Interviewer: A methionine on a helix, near a glycine-rich loop, stands out at this site on a bacterial cytochrome c domain-containing protein.

The target is: MKKVFSFIAIATVLGFSGFCTQAKADTNGKALYQAKCAACHGTNATGGVGPDIVGKSGEAVAKAIDKVPMMKSLKSSIGKADANEIGKYLQSLKK

The starting antibody Fv is: VH: EVQLQQSGAELVKPGASVKLSCTASGFTFTDKVFHWVKQRPEQGLEWIGRIRLKRDVIKYDPKFQGKATITADTSSNSAYLQLSSLTSEDTAVYYCSRPNEDYTLEYWGQGTLVTVSA VL: DIQMTQSPSSLSASLGGKVTITCKASQDLIHGVAWYQHKPGKGPRLLIHYNDKLAPGIPSRFSGSGSGRDYSFSISNLEPEDIATYYCLQQSDISTFGGGTKLEIK

Predicted starting complex, target first:
Amino acid sequence: MKKVFSFIAIATVLGFSGFCTQAKADTNGKALYQAKCAACHGTNATGGVGPDIVGKSGEAVAKAIDKVPMMKSLKSSIGKADANEIGKYLQSLKK
Amino acid sequence: EVQLQQSGAELVKPGASVKLSCTASGFTFTDKVFHWVKQRPEQGLEWIGRIRLKRDVIKYDPKFQGKATITADTSSNSAYLQLSSLTSEDTAVYYCSRPNEDYTLEYWGQGTLVTVSA
Amino acid sequence: DIQMTQSPSSLSASLGGKVTITCKASQDLIHGVAWYQHKPGKGPRLLIHYNDKLAPGIPSRFSGSGSGRDYSFSISNLEPEDIATYYCLQQSDISTFGGGTKLEIK
């Protein structure tokens, strides 16, 4: 029946596919970060013209976009959901 | 109140190296960053690079990669610019600078003249 | 890298007049530009930051504007002290000065 095939397929899919990877979740926040933030905060979030933000939460990101004048151009393009994805990425950079 | 004090003028020979210093005092910002800028008389200003002291994160303009080495000493609140393999193109005034709270370069040292003469 | 194309390279104007200097970025800037005055024997002086924000102690006859790629800087009511070279600066991962504009007053 499909159970035997499902066991083999599940093992193969889990072993060789990216369907359930941390990289996908990190990649979504990572892509937003690289597109919107890295010019000022560096590729690794360790700072550039703007400060080191390694480990900042999505809430901190959203608050900074609202309050920091230099970041005001981002407010229209980064909503709360995007800020949360960026925060997940920034927190993944902590060890 | 806020000051950036740079080391004195240097007269050096081609092929040598020189190390310039910049010491900050009176700053209350927790984000400690130093920038270096080259100013050739009657020519343009050039950004060399910066160092952020939290993790000693350094960035150079590619034009200065291999020419300039930026270091820092957190305990003395100082940054350094080393210039290697000096040529006449390195004769300039070198400024250190630090950003204000809006991250714009507002504060500048007095400048250090480096003269490369055979 | 972001290039900053500053125009004109030199300028001559009368006392009491007005001049405008432009910088064009090679790509849209996120946080904008700053404008500096540079005189021989002195360090750069910040005049305008974040496009149009006057730095502390700078007279209101200095002004800036712009967004995206196109930025302008103006000096009105020109005074003899305004003889200098002026630079735009974009600050990002690699910061870039414009080529400068040498201002002379006749």
């Amino acid at each position: 029946m499909k159970k035997v095939f499902s066991f083999i397929a599940i093992a193969t899919v889990l072993g060789f596919s990216g369907f359930c990877t941390q990289a996908k979740a990190d990649t979504n926040g990572k892509a937003l970060y690289q597109a919107k933030c890295a010019a000022c905060h560096g590729t690794n979030a360790t700072g550039g013209v703007g400060p080191d933000i390694v480990g900042k939460s999505g809430e901190a990101v959203a608050k900074a976009i609202d309050k920091v004048p230099m970041m005001k151009s981002l407010k229209s393009s980064i909503g709360k959901a995007d800020a949360n994805e960026i925060g997940k990425y920034l927190q993944s950079l902590k060890k | 109140e806020v000051q950036l004090q740079q080391s004195g003028a240097e007269l050096v020979k081609p092929g040598a190296s020189v190390k310039l210093s910049c010491t900050a005092s009176g700053f209350t910002f927790t984000d400690k960053v130093f920038h270096w800028v080259k100013q050739r008389p009657e020519q343009g200003l050039e950004w060399i690079g910066r160092i952020r002291l939290k993790r000693d994160v350094i960035k150079y303009d590619p034009k200065f990669q291999g020419k300039a080495t930026i270091t820092a000493d957190t305990s003395s609140n100082s940054a350094y610019l080393q210039l290697s393999s000096l040529t006449s193109e390195d004769t300039a005034v070198y400024y250190c600078s630090r950003p204000n709270e809006d991250y714009t370069l507002e504060y500048w040292g007095q400048g250090t003249l480096v003269t490369v003469s055979a | 890298d972001i290039q900053m194309t500053q125009s004109p390279s030199s300028l001559s104007a009368s006392l009491g007049g007005k001049v405008t200097i432009t910088c064009k970025a090679s790509q849209d800037l996120i946080h904008g530009v700053a404008w500096y005055q540079h005189k021989p024997g002195k360090g750069p002086r910040l005049l305008i930051h974040y496009n149009d924000k006057l730095a502390p102690g700078i007279p209101s006859r200095f002004s800036g504007s712009g967004s995206g790629r196109d930025y302008s800087f103006s000096i009105s009511n020109l005074e003899p002290e305004d003889i200098a070279t002026y630079y735009c600066l974009q600050q990002s991962d690699i910061s870039t000065f414009g080529g400068g504009t040498k201002l002379e007053i006749k």

How should we read the substitutions?

Designer: All structures and binding outcomes here are computed, and none is measured. Numbering runs sequentially along each chain, not by an antibody scheme. Antibody residues are marked heavy or light; the rest are the target's.

Interviewer: We begin with tyrosine in place of heavy Asp31, lysine in place of heavy Arg55 and tryptophan in place of light Tyr50.

Designer: Heavy Asp31 rests against Pro51, heavy Arg55 touches Thr46 and salt-bridges Asp52, and light Tyr50 covers Pro69 and Met70, hydrogen-bonding to Pro69's backbone. The variant ranks far lower. It has no dependable placement, so contacts cannot explain why.

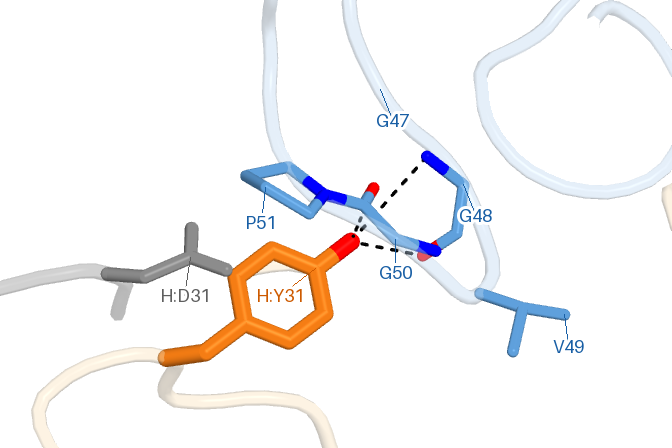
Tyrosine in place of heavy Asp31 near Pro51, with the old side chain gray, the new orange and target residues blue. Here and below, any dashes link polar atoms that lie close in one sampled model; a bond that most other predictions lack is treated as absent in the text.

Interviewer: What about tyrosine in place of heavy Asp31 with glutamine in place of light Ile30?

Designer: The aspartate meets Pro51, and the isoleucine's backbone hydrogen-bonds to Ser73. Predicted binding is far weaker, with the pose uncertain. The shared tyrosine may be too bulky, but neither round isolates it.

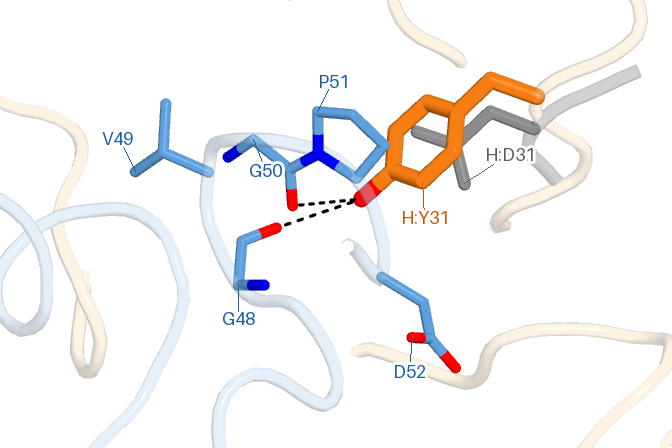
Tyrosine in place of heavy Asp31, beside Gly48 through Asp52.

Interviewer: And arginine in place of heavy Lys54, with histidine in place of light Ile30?

Designer: The lysine salt-bridges Asp52, while the isoleucine bonds to Ser73. This ranks lower. Arginine keeps the bridge, but light His30 only grazes Ser73 and light His31 loses Met70, suggesting the cost lies in the light chain.

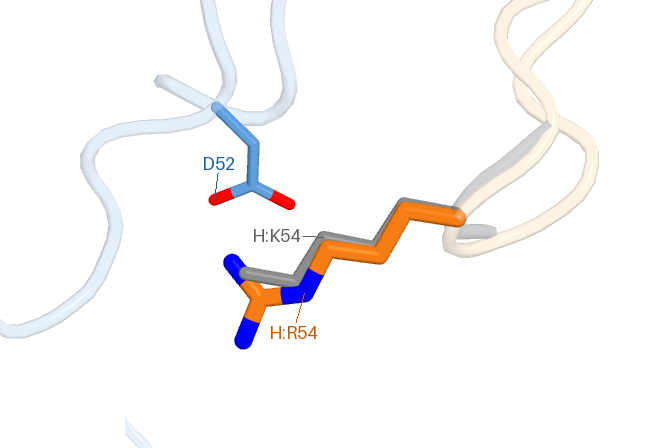
Arginine in place of heavy Lys54, with Asp52.

Interviewer: Next come glycine in place of heavy Asp102, glutamate in place of heavy Tyr103 and histidine in place of light Tyr50.

Designer: The aspartate brushes Met70, both tyrosines lie against it, and heavy Tyr103 also meets Pro51. We expect a weaker binder, with no reliable pose. Glutamate's charge may suit this nonpolar patch poorly.

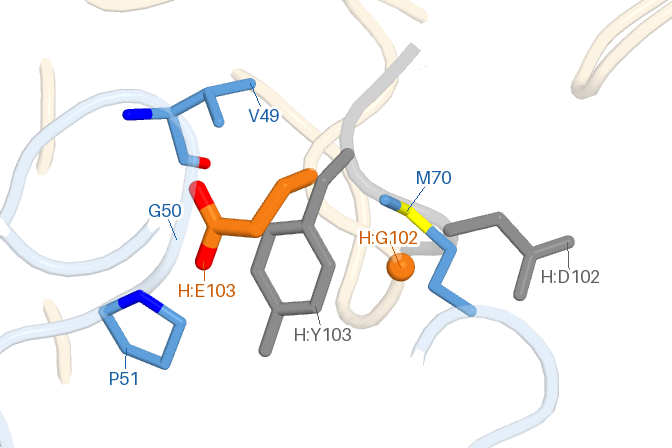
Glutamate in place of heavy Tyr103 and glycine in place of heavy Asp102, near Pro51 and Met70.

Interviewer: How about tyrosine in place of light Ile30, and glycine in place of both light Ser92 and light Asp93?

Designer: The isoleucine and aspartate make backbone hydrogen bonds to Ser73 and Ala39 respectively; the serine skims Ala39 and Val49. The result ranks worse. Those contacts survive, though heavy Asp31 loses Pro51. Two glycines might loosen their loop.

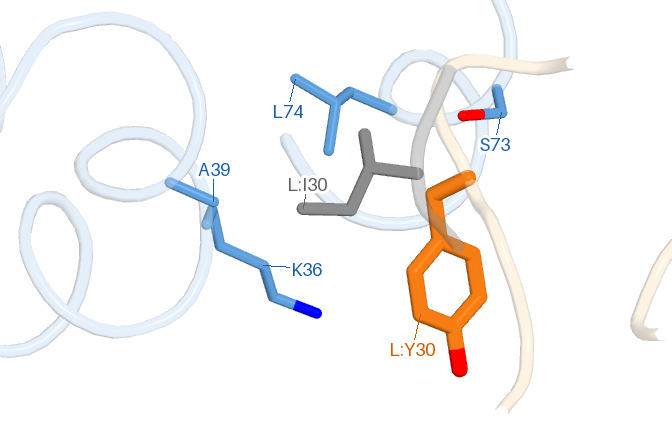
Tyrosine in place of light Ile30, near Ala39 and Ser73.

Interviewer: Threonine in place of heavy Arg55, and tryptophan in place of heavy Tyr103?

Designer: The arginine engages Thr46 and Asp52, the tyrosine Pro51 and Met70. This is predicted to bind more weakly. Tryptophan additionally reaches His41, Val49, Gly50, Val68 and Met71, but threonine touches Asp52 without a salt bridge, and heavy Lys54 loses its packing there. The broader contact apparently cannot repay those losses.

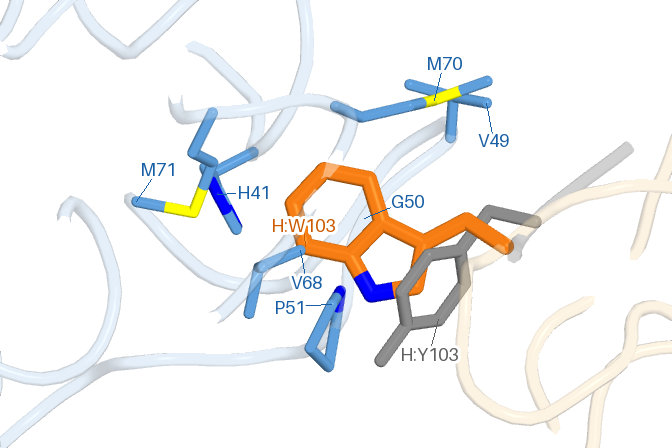
Tryptophan in place of heavy Tyr103, among His41, Pro51, Val68 and Met70.

Interviewer: Take lysine in place of heavy Arg50, serine in place of heavy Arg55 and phenylalanine in place of light Ser92.

Designer: Heavy Arg50 hydrogen-bonds to Gly48's backbone, heavy Arg55 pairs with Asp52, and light Ser92 grazes Ala39 and Val49. The design ranks far worse and cannot be placed confidently, perhaps because two polar anchors change together.

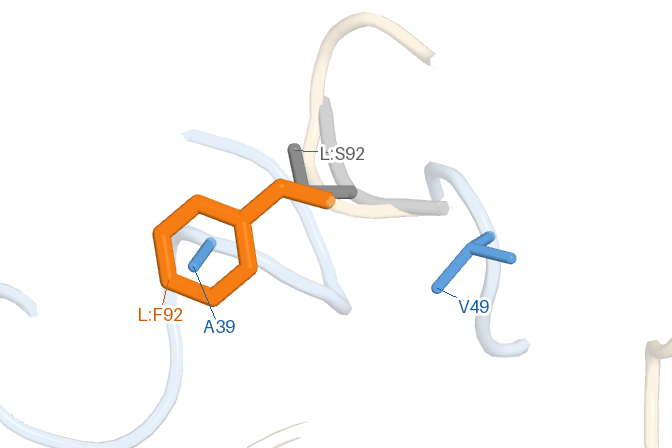
Phenylalanine in place of light Ser92, overlaid on the baseline pose near Ala39 and Val49.

Interviewer: What of lysine in place of heavy Arg52, tryptophan in place of heavy Val57 and asparagine in place of light Tyr50?

Designer: The arginine lies against Gly47 and Pro51 and hydrogen-bonds to the Gly48 and Gly50 backbones. The valine skims Thr46 and Gly47; the tyrosine covers Pro69 and Met70. A far weaker binder is expected. Its geometry is unresolved, leaving the cause open.

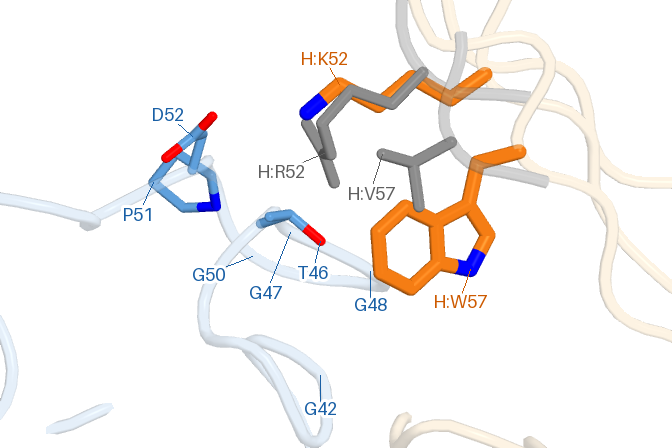
Lysine in place of heavy Arg52 and tryptophan in place of heavy Val57, near Thr46, Gly48 and Gly50.

Interviewer: Then asparagine in place of heavy Asp31, glycine in place of heavy Arg50 and asparagine in place of heavy Arg52?

Designer: The aspartate touches Pro51, and both arginines bond to the glycine-rich loop. This ranks far lower, without a trustworthy pose. Glycines leave the target's backbone accessible, but shorter side chains may fail to reach it.

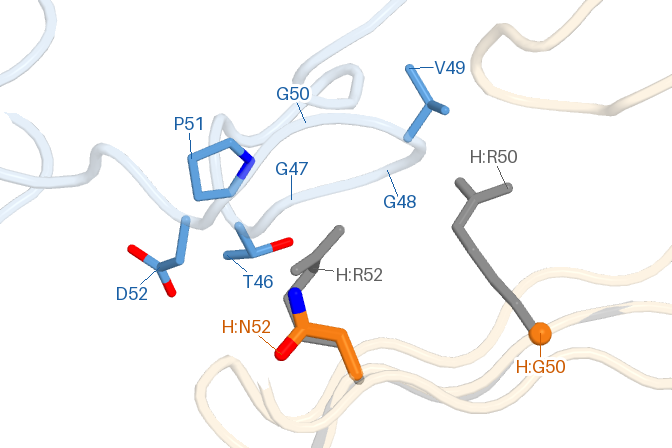
Asparagine in place of heavy Arg52 and glycine in place of heavy Arg50, overlaid on the baseline pose beside Thr46 through Asp52.

Interviewer: Methionine in place of heavy Asp102, with phenylalanine in place of light Tyr50?

Designer: The aspartate scarcely reaches Met70; the tyrosine covers it and bonds to Pro69. The pair is predicted to bind more tightly and becomes the baseline. Both new residues press against Met70, although the Pro69 bond goes and heavy Tyr103 leaves Met70. Heavy Arg55 trades Thr46 for Val54, and light His31 gains Val49. Met70 plausibly prefers these less polar neighbors.

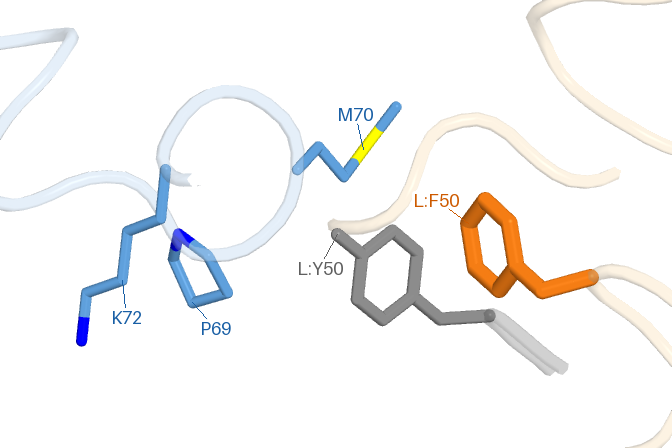
Phenylalanine in place of light Tyr50, near Pro69, Met70 and Lys72.

Interviewer: From there, tyrosine in place of heavy Arg55 and threonine in place of light Ser92?

Designer: The arginine meets Val54 and salt-bridges Asp52; the serine brushes Ala39 and Val49. This ranks far worse, with uncertain placement. Losing the charge pair may contribute, though the earlier lysine variant kept the charge and also fell.

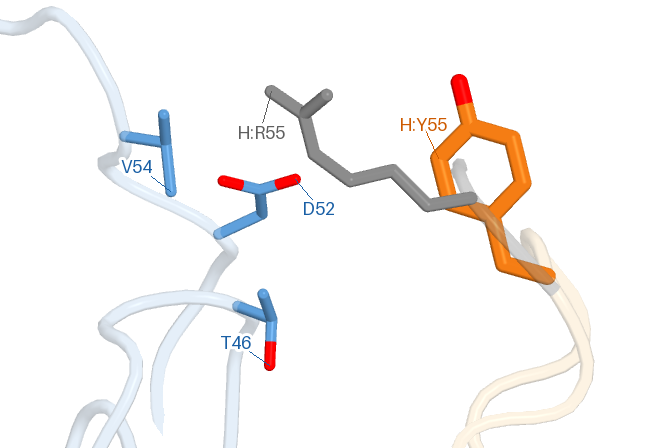
Tyrosine in place of heavy Arg55, near Thr46, Asp52 and Val54.

Interviewer: Consider asparagine in place of heavy Asp56, phenylalanine in place of light His31 and isoleucine in place of light Ser92.

Designer: The aspartate has no lasting contact, the histidine meets Val49, and the serine skims Ala39 and Val49. This ranks higher, so all three carry forward. Phenylalanine spans Val49 and Met70, isoleucine grazes Ala39, Cys40 and Val49, and asparagine still makes no stable contact. Heavy Arg55 regains Thr46. Added nonpolar coverage is a likely reason.

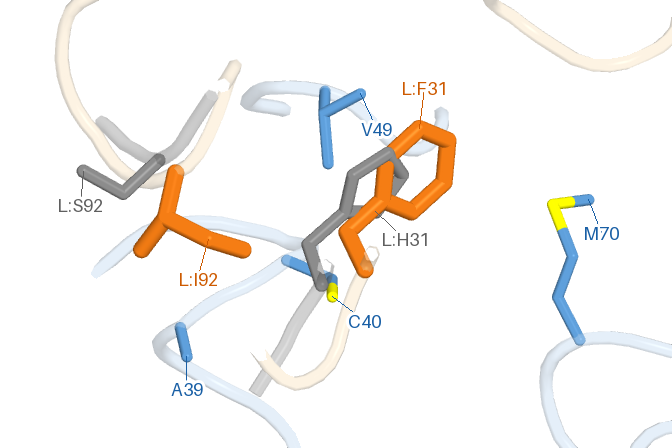
Phenylalanine in place of light His31 and isoleucine in place of light Ser92, with Ala39, Cys40, Val49 and Met70.

Interviewer: Isoleucine in place of heavy Arg50, asparagine in place of heavy Lys54 and valine in place of light Ile92?

Designer: The arginine rests on Gly48, the lysine pairs with Asp52, and light Ile92 brushes Ala39, Cys40 and Val49. Modelled binding is far weaker and the pose doubtful. Removing two positive charges facing the loop that carries Asp52 could explain it.

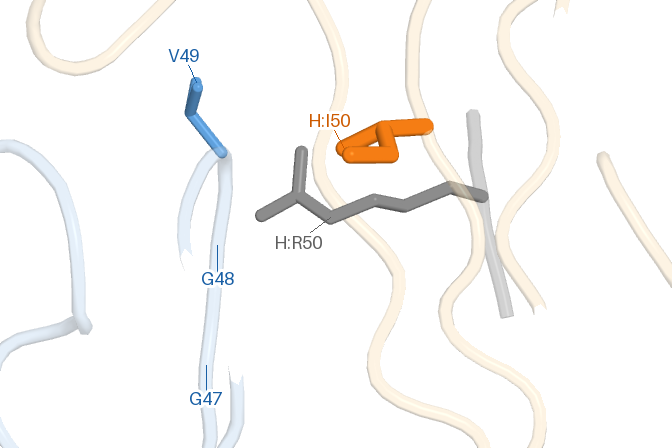
Isoleucine in place of heavy Arg50, beside Gly47, Gly48 and Val49.

Interviewer: How do aspartate in place of heavy Arg52, arginine in place of heavy Lys54 and methionine in place of heavy Val57 fare?

Designer: The originals respectively bond to Gly48 and Gly50, salt-bridge Asp52 and graze Thr46. The variant ranks far lower, with no credible placement. Aspartate cannot donate arginine's hydrogen bonds and might repel Asp52.

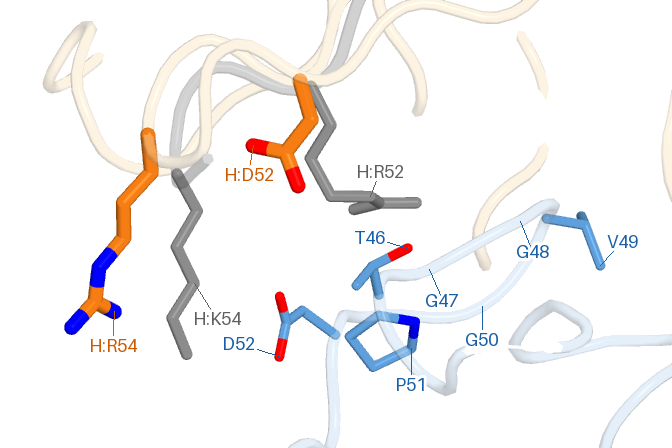
Aspartate in place of heavy Arg52 and arginine in place of heavy Lys54, overlaid on the baseline pose beside Thr46 through Asp52.

Interviewer: And valine in place of light Ile30, proline in place of light Gly32 and glutamine in place of light Phe50?

Designer: In this baseline the isoleucine meets Cys40, the glycine has no consistent contact, and the phenylalanine covers Met70. This is expected to be a stronger binder and becomes the baseline. Proline now lies against Met70, glutamine has no steady partner, and valine skims Ala39 and Cys40. Proline may take over the Met70 contact while stiffening its loop, though its contribution is not isolated.

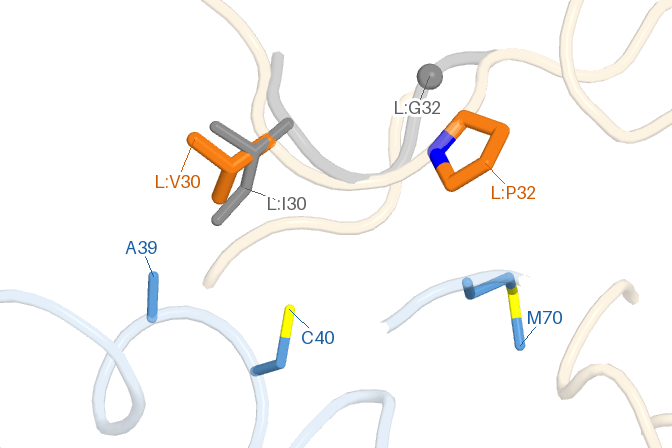
Valine in place of light Ile30 and proline in place of light Gly32, with Ala39, Cys40 and Met70.

Interviewer: What about lysine in place of heavy Arg52, with tryptophan in place of both heavy Tyr103 and light Phe31?

Designer: The arginine holds Gly47, Gly48, Gly50 and Pro51; the tyrosine covers Val49 through Pro51; the phenylalanine meets Cys40, Val49 and Met70. This ranks worse. Both tryptophans retain those partners, and lysine keeps the backbone bonds but packs against Gly48 instead of Pro51. Arginine's flat end may fit better, although such similar contacts settle little.

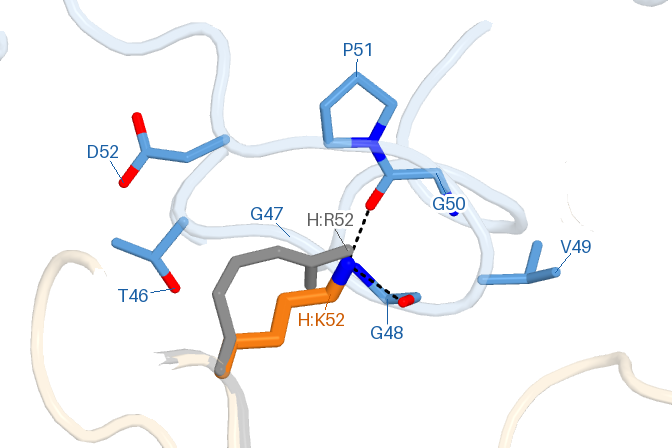
Lysine in place of heavy Arg52, beside Thr46 through Asp52.

Interviewer: Which design ranks best overall?

Designer: The one carrying heavy Asn56 and Met102 with light Val30, Phe31, Pro32, Gln50 and Ile92. It ranks far better than the start, with moderate confidence in its predicted interface.

Its sequence is: VH: EVQLQQSGAELVKPGASVKLSCTASGFTFTDKVFHWVKQRPEQGLEWIGRIRLKRNVIKYDPKFQGKATITADTSSNSAYLQLSSLTSEDTAVYYCSRPNEMYTLEYWGQGTLVTVSA VL: DIQMTQSPSSLSASLGGKVTITCKASQDLVFPVAWYQHKPGKGPRLLIHQNDKLAPGIPSRFSGSGSGRDYSFSISNLEPEDIATYYCLQQIDISTFGGGTKLEIK

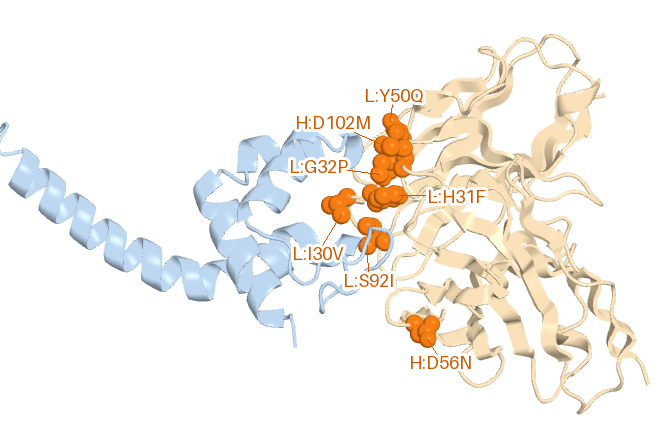
The final complex, with the target pale blue, the antibody pale orange and side chains differing from the start as orange spheres.

Interviewer: So what does this target want?

Designer: The predictions favor long, positive side chains along the glycine-rich loop: heavy Arg50 and heavy Arg52 bonding to its backbone, and heavy Lys54 and heavy Arg55 pairing with Asp52. They also favor nonpolar packing around Met70, supplied by heavy Met102, light Phe31 and light Pro32. Heavy Tyr103 lays an aromatic side chain along Val49 through Pro51, while light Gln91 meets Val49 and light Ile92 meets Ala39.

They discourage replacing those four basic residues, even conservatively, putting glutamate at heavy position 103, or enlarging aromatics to tryptophan merely for contact. Since every round combines substitutions, these preferences for individual positions remain inferences.